# Side-chain edits in a minibinder against N-(5'-phosphoribosyl)anthranilate isomerase

The target was N-(5'-phosphoribosyl)anthranilate isomerase from Desulfovibrionaceae.

Target sequence: MLDKEIFIKVCGITSQHDADLCVEFDADFIGFIFHASSPRCVTVEQVRAIETPTLMRTGVFTDQSVDEVKRIMQHARLNLAQLHGDQDPEFCKALGRTRVMKVFWPSRYATRQELEADMERFAPYSRFYLFDAGSGGGGHGTEQDWSFLAGLRGIKTWFIAGGLGPHNLKQAIMGCNPCGLDLNSGVESAPGVKSAEKLKAVFDMVHGPLVP

Starting binder sequence: MKSREELMAELEEEFDYMISSPSTRKWLRKGENQETYIYLKEMFDKLFIYAPESVSNEEAEKVLEVLRRVRNR

Modelled complex:
């Protein structure tokens, strides 16, 4: 059995009930979305009321300023900022490396070399990377060329995202060997509502043997 | 005696390890270790997000010792 410890992050949490599922299944990270056009958007007050003592709490930001991100992180008790917009290295530096999860979109790069060059620009100012593969692959658990990210294990802990769920999880893990998985729409029964059955299936796959 | 700058650099390294190790975090989430984990998360937020000046050098050195014991368990 080829076993490797993999982080599990469950993003788009909107309720205490779904947060409790993440605690029960022993997730590592949860995510809260602060982008108003998202069907999974939450307020600082909602997030502050959700109790998750054993989970790392991540805020997903797009167009907020550094000062807004800092304020939201404090009031919502967030440990990490997932920078899912056009934030540049200066933004990451101002926020502080220890709290930054920098998002990249593989489909935006013509070559692996271009992606790696951009990653290098952010390396001093990021704690984690997250590769959002959904924009290139349709975003609903559709096929994605995971091989583009193969061999990226290195100096940063990185997550793969983009419609991950029970039907494509094994291909993602075996295709690019990520440090972590970011689960959102692929483990939902409706936008902003997690499916206990899909979560269980994913956690069983990660915690059990991937190959007999 | 370490400077505050040196102490913060060491703390950052040890927190990086804890946050980047799934097995360490799974171990910390279990039973008797959970109080230590909650304490360390609180200190991470104070030291690196909200109020680094509210954590004395003495307490910061204690946090560093706890992190190293967790790493070397």

All structures and binding effects described here were computed, and none was measured.

## E12Y and D45S

Together, E12Y and D45S were predicted to impair binding. In the starting binder, Glu12 on helix 1 formed a salt bridge with target Arg97 and lay against Thr98, while Asp45 on helix 3 hydrogen-bonded to target Asn79. The variant could not be placed reliably on the target, and neither edit was kept.

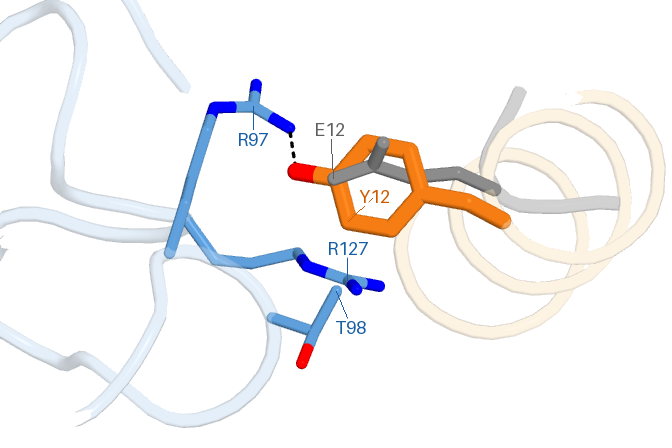
E12Y beside target Arg97, Thr98 and Arg127, with the old side chain gray, the new one orange and target residues blue. In every panel, a dashed line is a polar contact in that particular model; the discussion ignores those that don't recur across predictions.

## P22R and F48M

The pair P22R and F48M was predicted to improve binding, and this variant became the parent sequence. On helix 2, Arg22 retained the proline's contacts with target Glu5 and Phe7, adding a salt bridge to Asp28 and a hydrogen bond to His207. Binder Met48 kept a backbone hydrogen bond to target Arg99 but lost the phenylalanine's contact with Thr98. A long cation plausibly suited the acidic patch, although either edit could have supplied the gain.

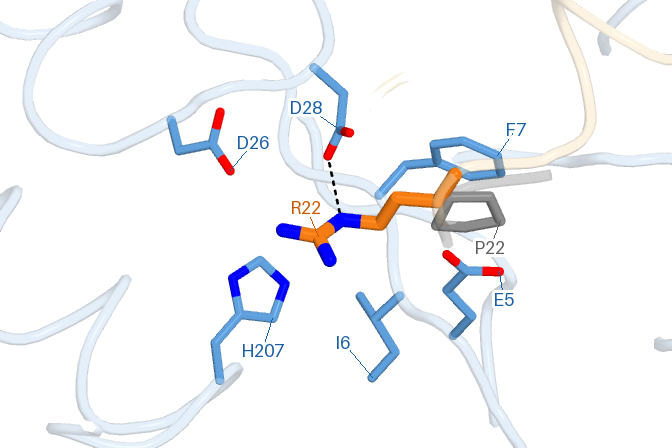
P22R among target Glu5, Phe7, Asp28 and His207.

## S20E, R25E, K41Q and F44N

Combining S20E, R25E, K41Q and F44N was predicted to impair binding severely. In the parent sequence, Ser20 hydrogen-bonded to target Arg127, Arg25 rested on target Phe29 and Met56, Lys41 bonded to the target backbone, and Phe44 covered target Asn79 and Thr98. No dependable pose emerged, but Glu25 may have been repelled by target Asp28.

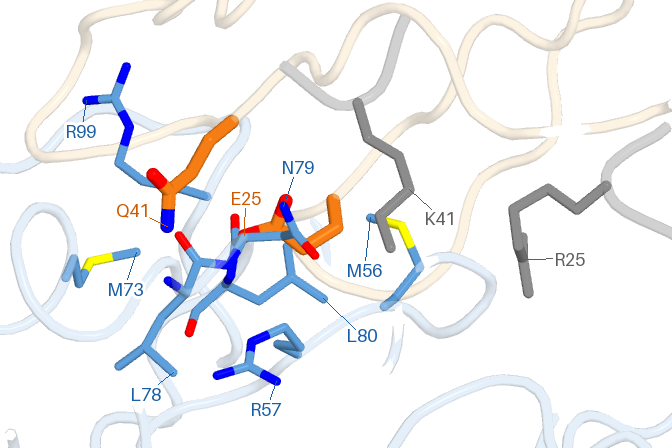
R25E and K41Q, overlaid on the parent pose, near target Met56, Arg57 and Asn79.

## R29Y and Q34L

Predicted binding was greatly impaired by R29Y with Q34L. Binder Arg29 had formed salt bridges with target Asp26 and Asp28, and both original side chains had touched target Thr54. Loss of the charge may have contributed, but without a trustworthy model of the complex the cause remained open.

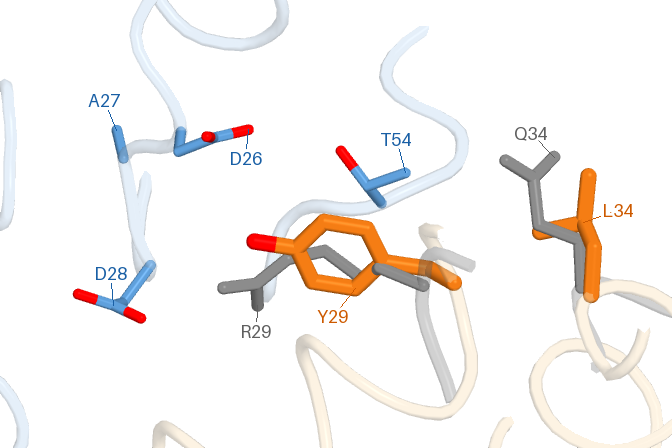
R29Y and Q34L beside target Asp26, Asp28 and Thr54.

## E12W, S20K, R22N and M48Y

The edits E12W, S20K, R22N and M48Y were predicted to impair binding sharply, and left the binding geometry uncertain. They removed the charges that paired binder Glu12 with target Arg97 and binder Arg22 with target Asp28. The new Lys20 may also have brought a positive charge too near target Arg127.

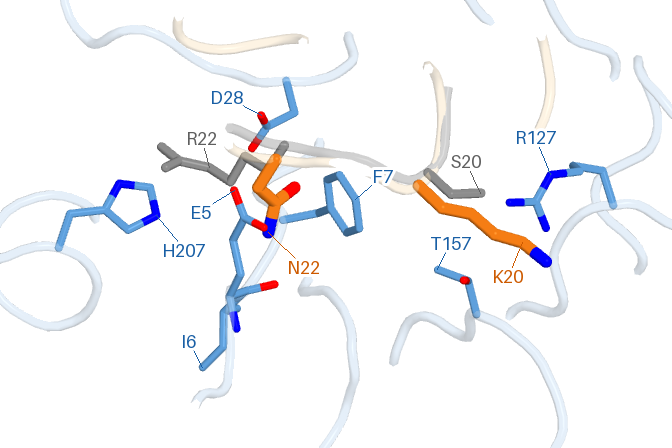
R22N and S20K, superposed on the parent pose, with target Glu5, Asp28 and Arg127.

## I49G

On its own, I49G was predicted to improve binding greatly, and it entered the parent sequence. Ile49 on helix 3 had contacted target Met73, Asn79 and Arg99, whereas glycine only grazed Arg99. Binder Phe44, however, now reached that arginine. Removing a branched side chain may have let the neighbouring surfaces fit more closely, suggesting that a residue in contact is not always a useful one.

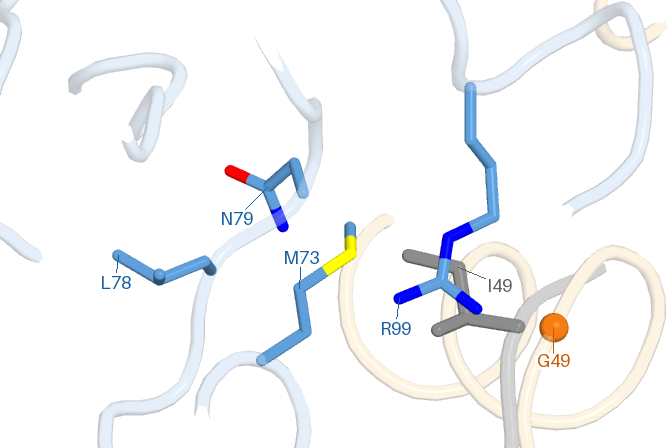
I49G near target Met73, Asn79 and Arg99.

## R22P

The reversion R22P left predicted binding essentially unchanged and was not adopted. Proline still touched target Glu5 and Phe7, but the arginine's salt bridges to Glu5 and Asp28 disappeared, as did the bridge from binder Arg25 to target Asp28. These charge pairs apparently added little in this background, which cautioned against crediting P22R alone for the earlier gain.

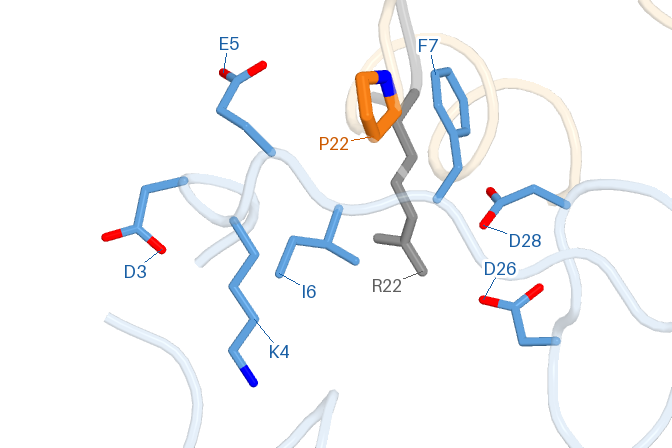
R22P among target Glu5, Ile6, Phe7 and Asp28.

## K41I and Y50S

K41I with Y50S was predicted to impair binding. Binder Lys41 had donated hydrogen bonds to the backbone of target Thr52, Pro53 and Leu55, which an isoleucine side chain cannot do. Binder Ser50 scarcely reached target Gln74, where the tyrosine had rested. Either loss could have accounted for the result.

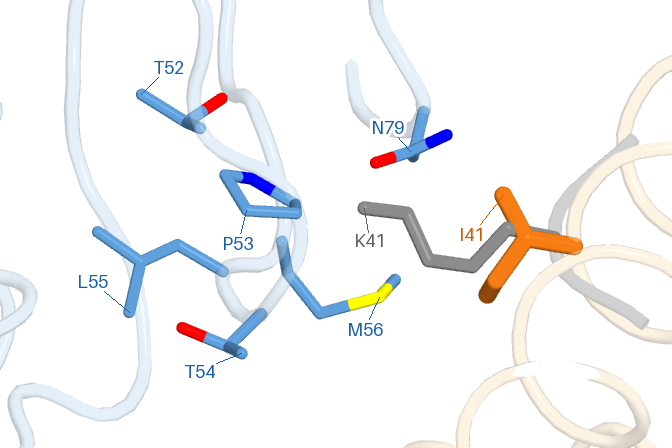
K41I beside target Thr52, Pro53, Leu55 and Met56.

## I19T, K26S, R29M and L37 from tyrosine (Y37L)

As a group, I19T, K26S, R29M and Y37L were predicted to improve binding, and all were carried forward. Binder Thr19 exchanged the isoleucine's packing against target Met56, Arg127 and Phe128 for hydrogen bonds to Arg127. Binder Met29 and Leu37 maintained contact with target Thr54.

The salt bridges of binder Lys26 and Arg29 were lost, but Arg22 now paired with target Asp26. The acidic patch may therefore have needed fewer cations than it had been offered, although no edit's share was isolated.

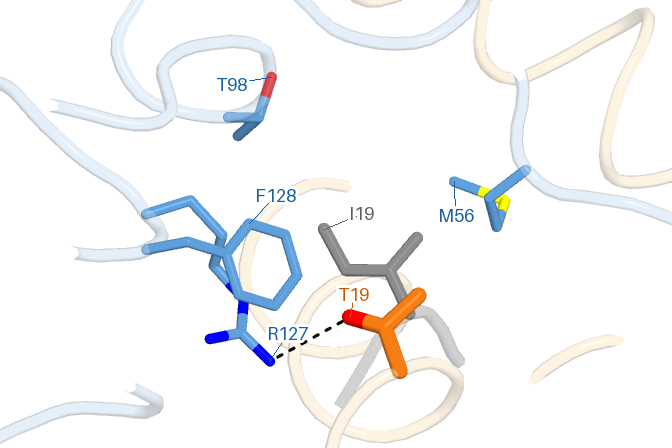
I19T near target Met56, Arg127 and Phe128.

## I38V

I38V made no appreciable difference to predicted binding. Both side chains lay against target Pro53, so the extra carbon of isoleucine seemed dispensable. The parent sequence kept Ile38.

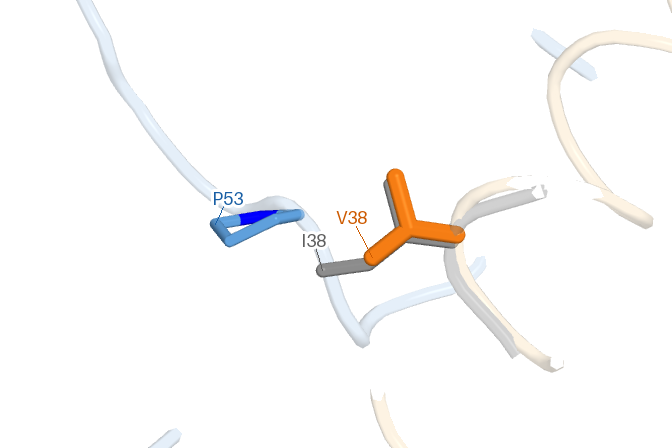
I38V beside target Pro53.

## Y50F

With Y50F, predicted binding stayed about the same, and the edit was not retained. Phenylalanine met target Gln74 as tyrosine had, implying that the hydroxyl contributed little.

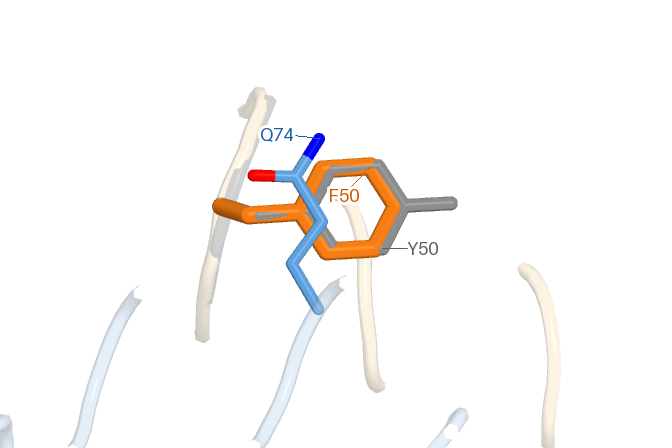
Y50F beside target Gln74.

## S23N

The edit S23N was predicted to be neutral for binding. Binder Asn23 hydrogen-bonded to target Glu5, while the backbone bonds from binder positions 22 and 23 to that residue were lost. The changes may have roughly cancelled, and Ser23 stayed.

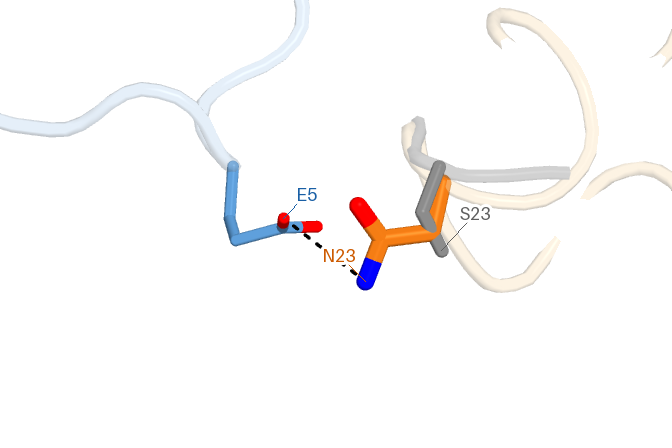
S23N next to target Glu5.

## D16S, S21V, R22A and R25Q

A variant carrying D16S, S21V, R22A and R25Q showed severely impaired binding in the prediction, with no reliable placement. Binder Asp16 had bridged target Arg97 and Arg127, binder Arg22 and Arg25 had each paired with target Asp26 and Asp28, and binder Ser21 had been marginal. Removing charge partners for both patches at once was a likely cause.

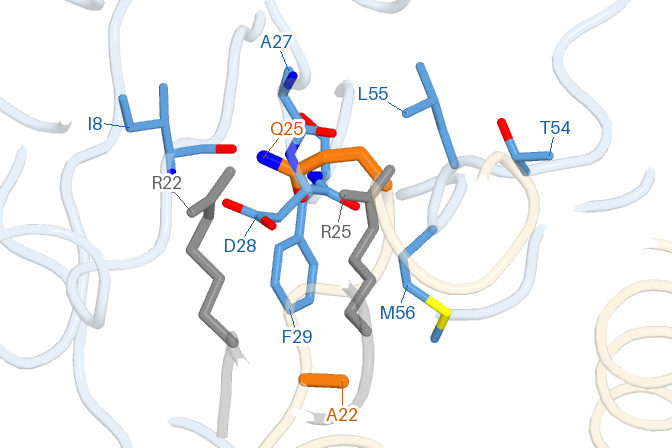
R22A and R25Q, overlaid on the parent pose, near target Ala27, Asp28 and Thr54.

## S20Y

S20Y alone was predicted to impair binding strongly. Binder Ser20 had only brushed target Phe7 and Arg127. Tyrosine lay against Arg127, but binder Thr19 lost its backbone hydrogen bond to that residue, Arg22 its bond to target Lys4, and Arg25 its salt bridge to target Asp26. The ring probably gained its contact by displacing its neighbours.

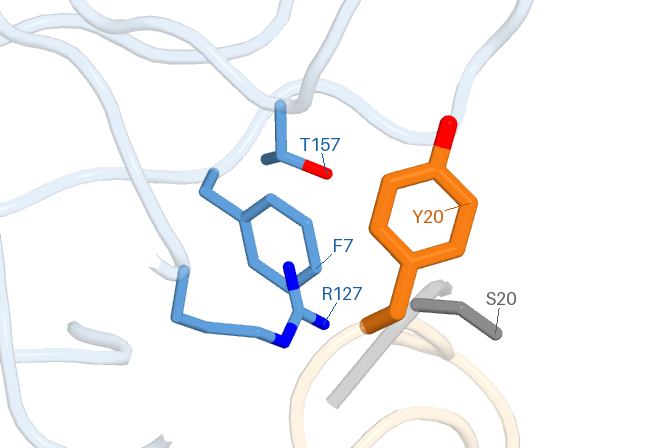
S20Y among target Phe7, Arg127 and Thr157.

## E12Y, T19V, L37N and K41L

Introducing E12Y, T19V, L37N and K41L was predicted to impair binding greatly. On the binder, Tyr12 replaced the salt bridge to target Arg97 with a hydrogen bond, and Val19 traded its bonds to target Arg127 for nonpolar contacts. Binder Asn37 gained a bond to the backbone of target Thr54, but Leu41 made none of the lysine's bonds to that loop. The polar losses presumably outweighed the gains.

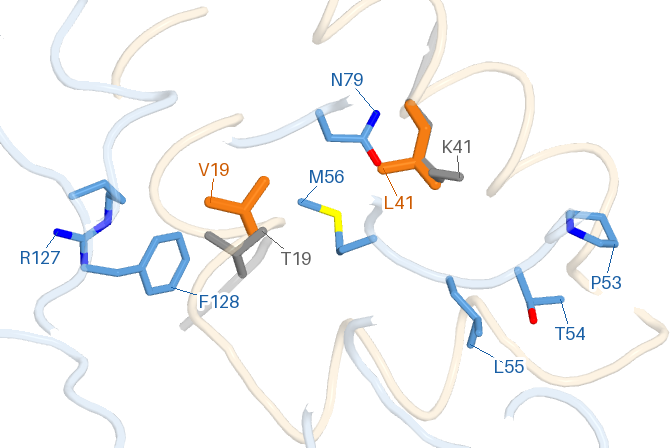
K41L and T19V with target Pro53, Leu55, Met56, Arg127 and Phe128.

## R22L, M29E, L37A and I38H

Predicted binding was heavily impaired by R22L, M29E, L37A and I38H, and no credible pose was obtained. Leucine could not reproduce the polar network of binder Arg22, while the other edits made the binder's contacts with target Pro53 and Thr54 smaller or more polar. Since R22P had been tolerated earlier, damage to this nonpolar patch may have mattered considerably.

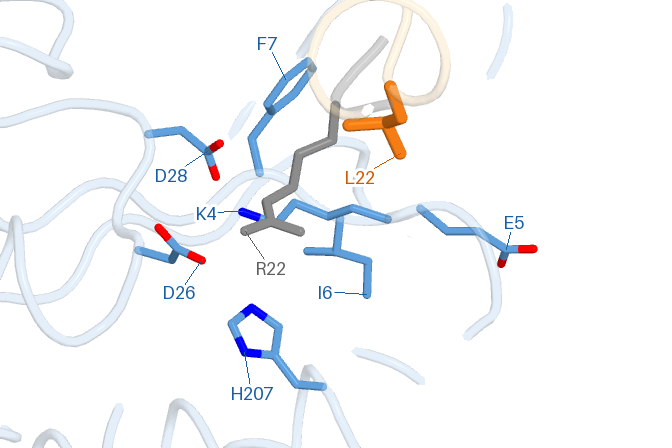
R22L among target Lys4, Glu5, Asp26, Asp28 and His207.

## D45S

By itself, D45S was predicted to impair binding severely. Serine still hydrogen-bonded to target Asn79, so the local contacts did not explain the result. Further away, binder Thr19 lost its backbone bond to target Arg127, and binder Arg22 its bond to target Lys4. The carboxylate may have helped orient the binder through attraction to nearby target Arg99.

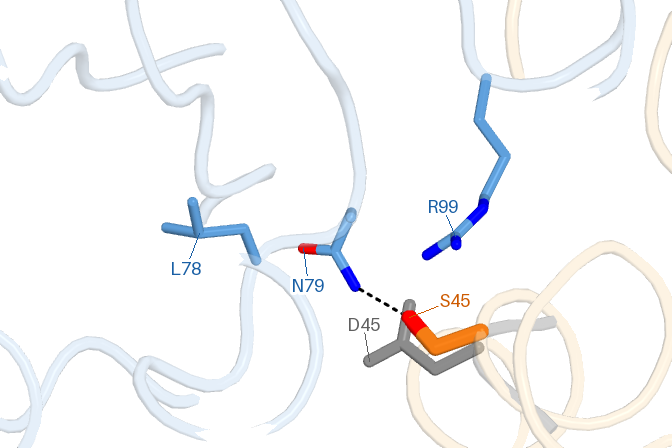
D45S near target Leu78, Asn79 and Arg99.

## D16E, R25M, K41D and F44N

The combination of D16E, R25M, K41D and F44N was predicted to impair binding sharply. Binder Glu16 kept the salt bridge to target Arg97 but not to Arg127, and binder Met25 touched target Phe7 instead of pairing with the aspartates. Binder Asp41 and Asn44 found no stable partners. The pose shifted and helix 3 lost its contacts with target Pro53 and Thr54, probably because several anchors had gone together.

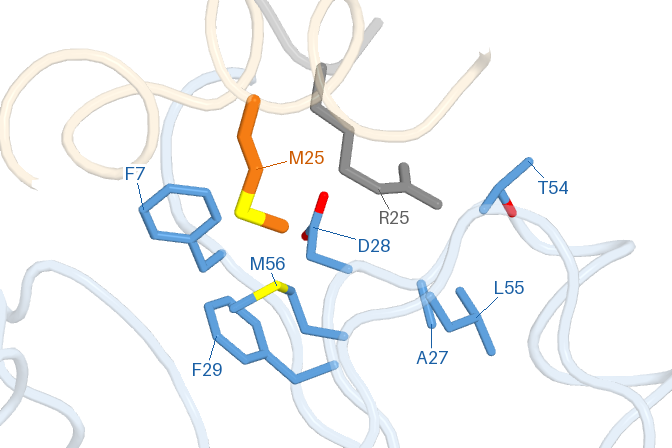
R25M near target Phe7, Ala27, Asp28 and Thr54.

## What the target wants from a binder

The best design carried I19T, P22R, K26S, R29M, Y37L, F48M and I49G. Its interface was modelled with confidence, and its predicted binding was greatly improved over the start.

Final binder sequence: MKSREELMAELEEEFDYMTSSRSTRSWLMKGENQETLIYLKEMFDKLMGYAPESVSNEEAEKVLEVLRRVRNR

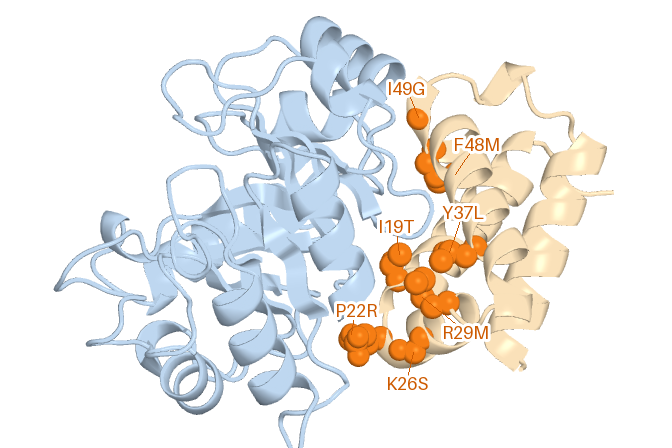
The final complex, with the target pale blue, the binder pale orange and side chains that differ from the start as orange spheres.

The predictions favored a binder that matched two oppositely charged patches. On helix 1, acidic Glu12 and Asp16 faced the target's Arg97 and Arg127 patch, supported by hydrogen bonds from Thr19. On helix 2, Arg22 and Arg25 faced target Asp26 and Asp28, although proline was tolerated at position 22 in an earlier parent sequence.

Along helix 3, they favored Lys41 to bond with the target's loop backbone, aromatic Phe44 against target Thr98 and Arg99, and Asp45 beside target Asn79. Nonpolar binder residues at 29, 37 and 38, together with Gln34, covered target Pro53 and Thr54. Conservative edits at binder positions 23, 38 and 50 made little difference.

The clearest evidence came from single edits, which favored glycine over isoleucine at 49, aspartate over serine at 45, and small serine over tyrosine at 20. The other preferences rested on combined edits and were less certain. Overall, the predictions argued against bulk at binder positions 20 and 49, against replacing Lys41 or Asp45, and against stripping the charges that complemented either patch.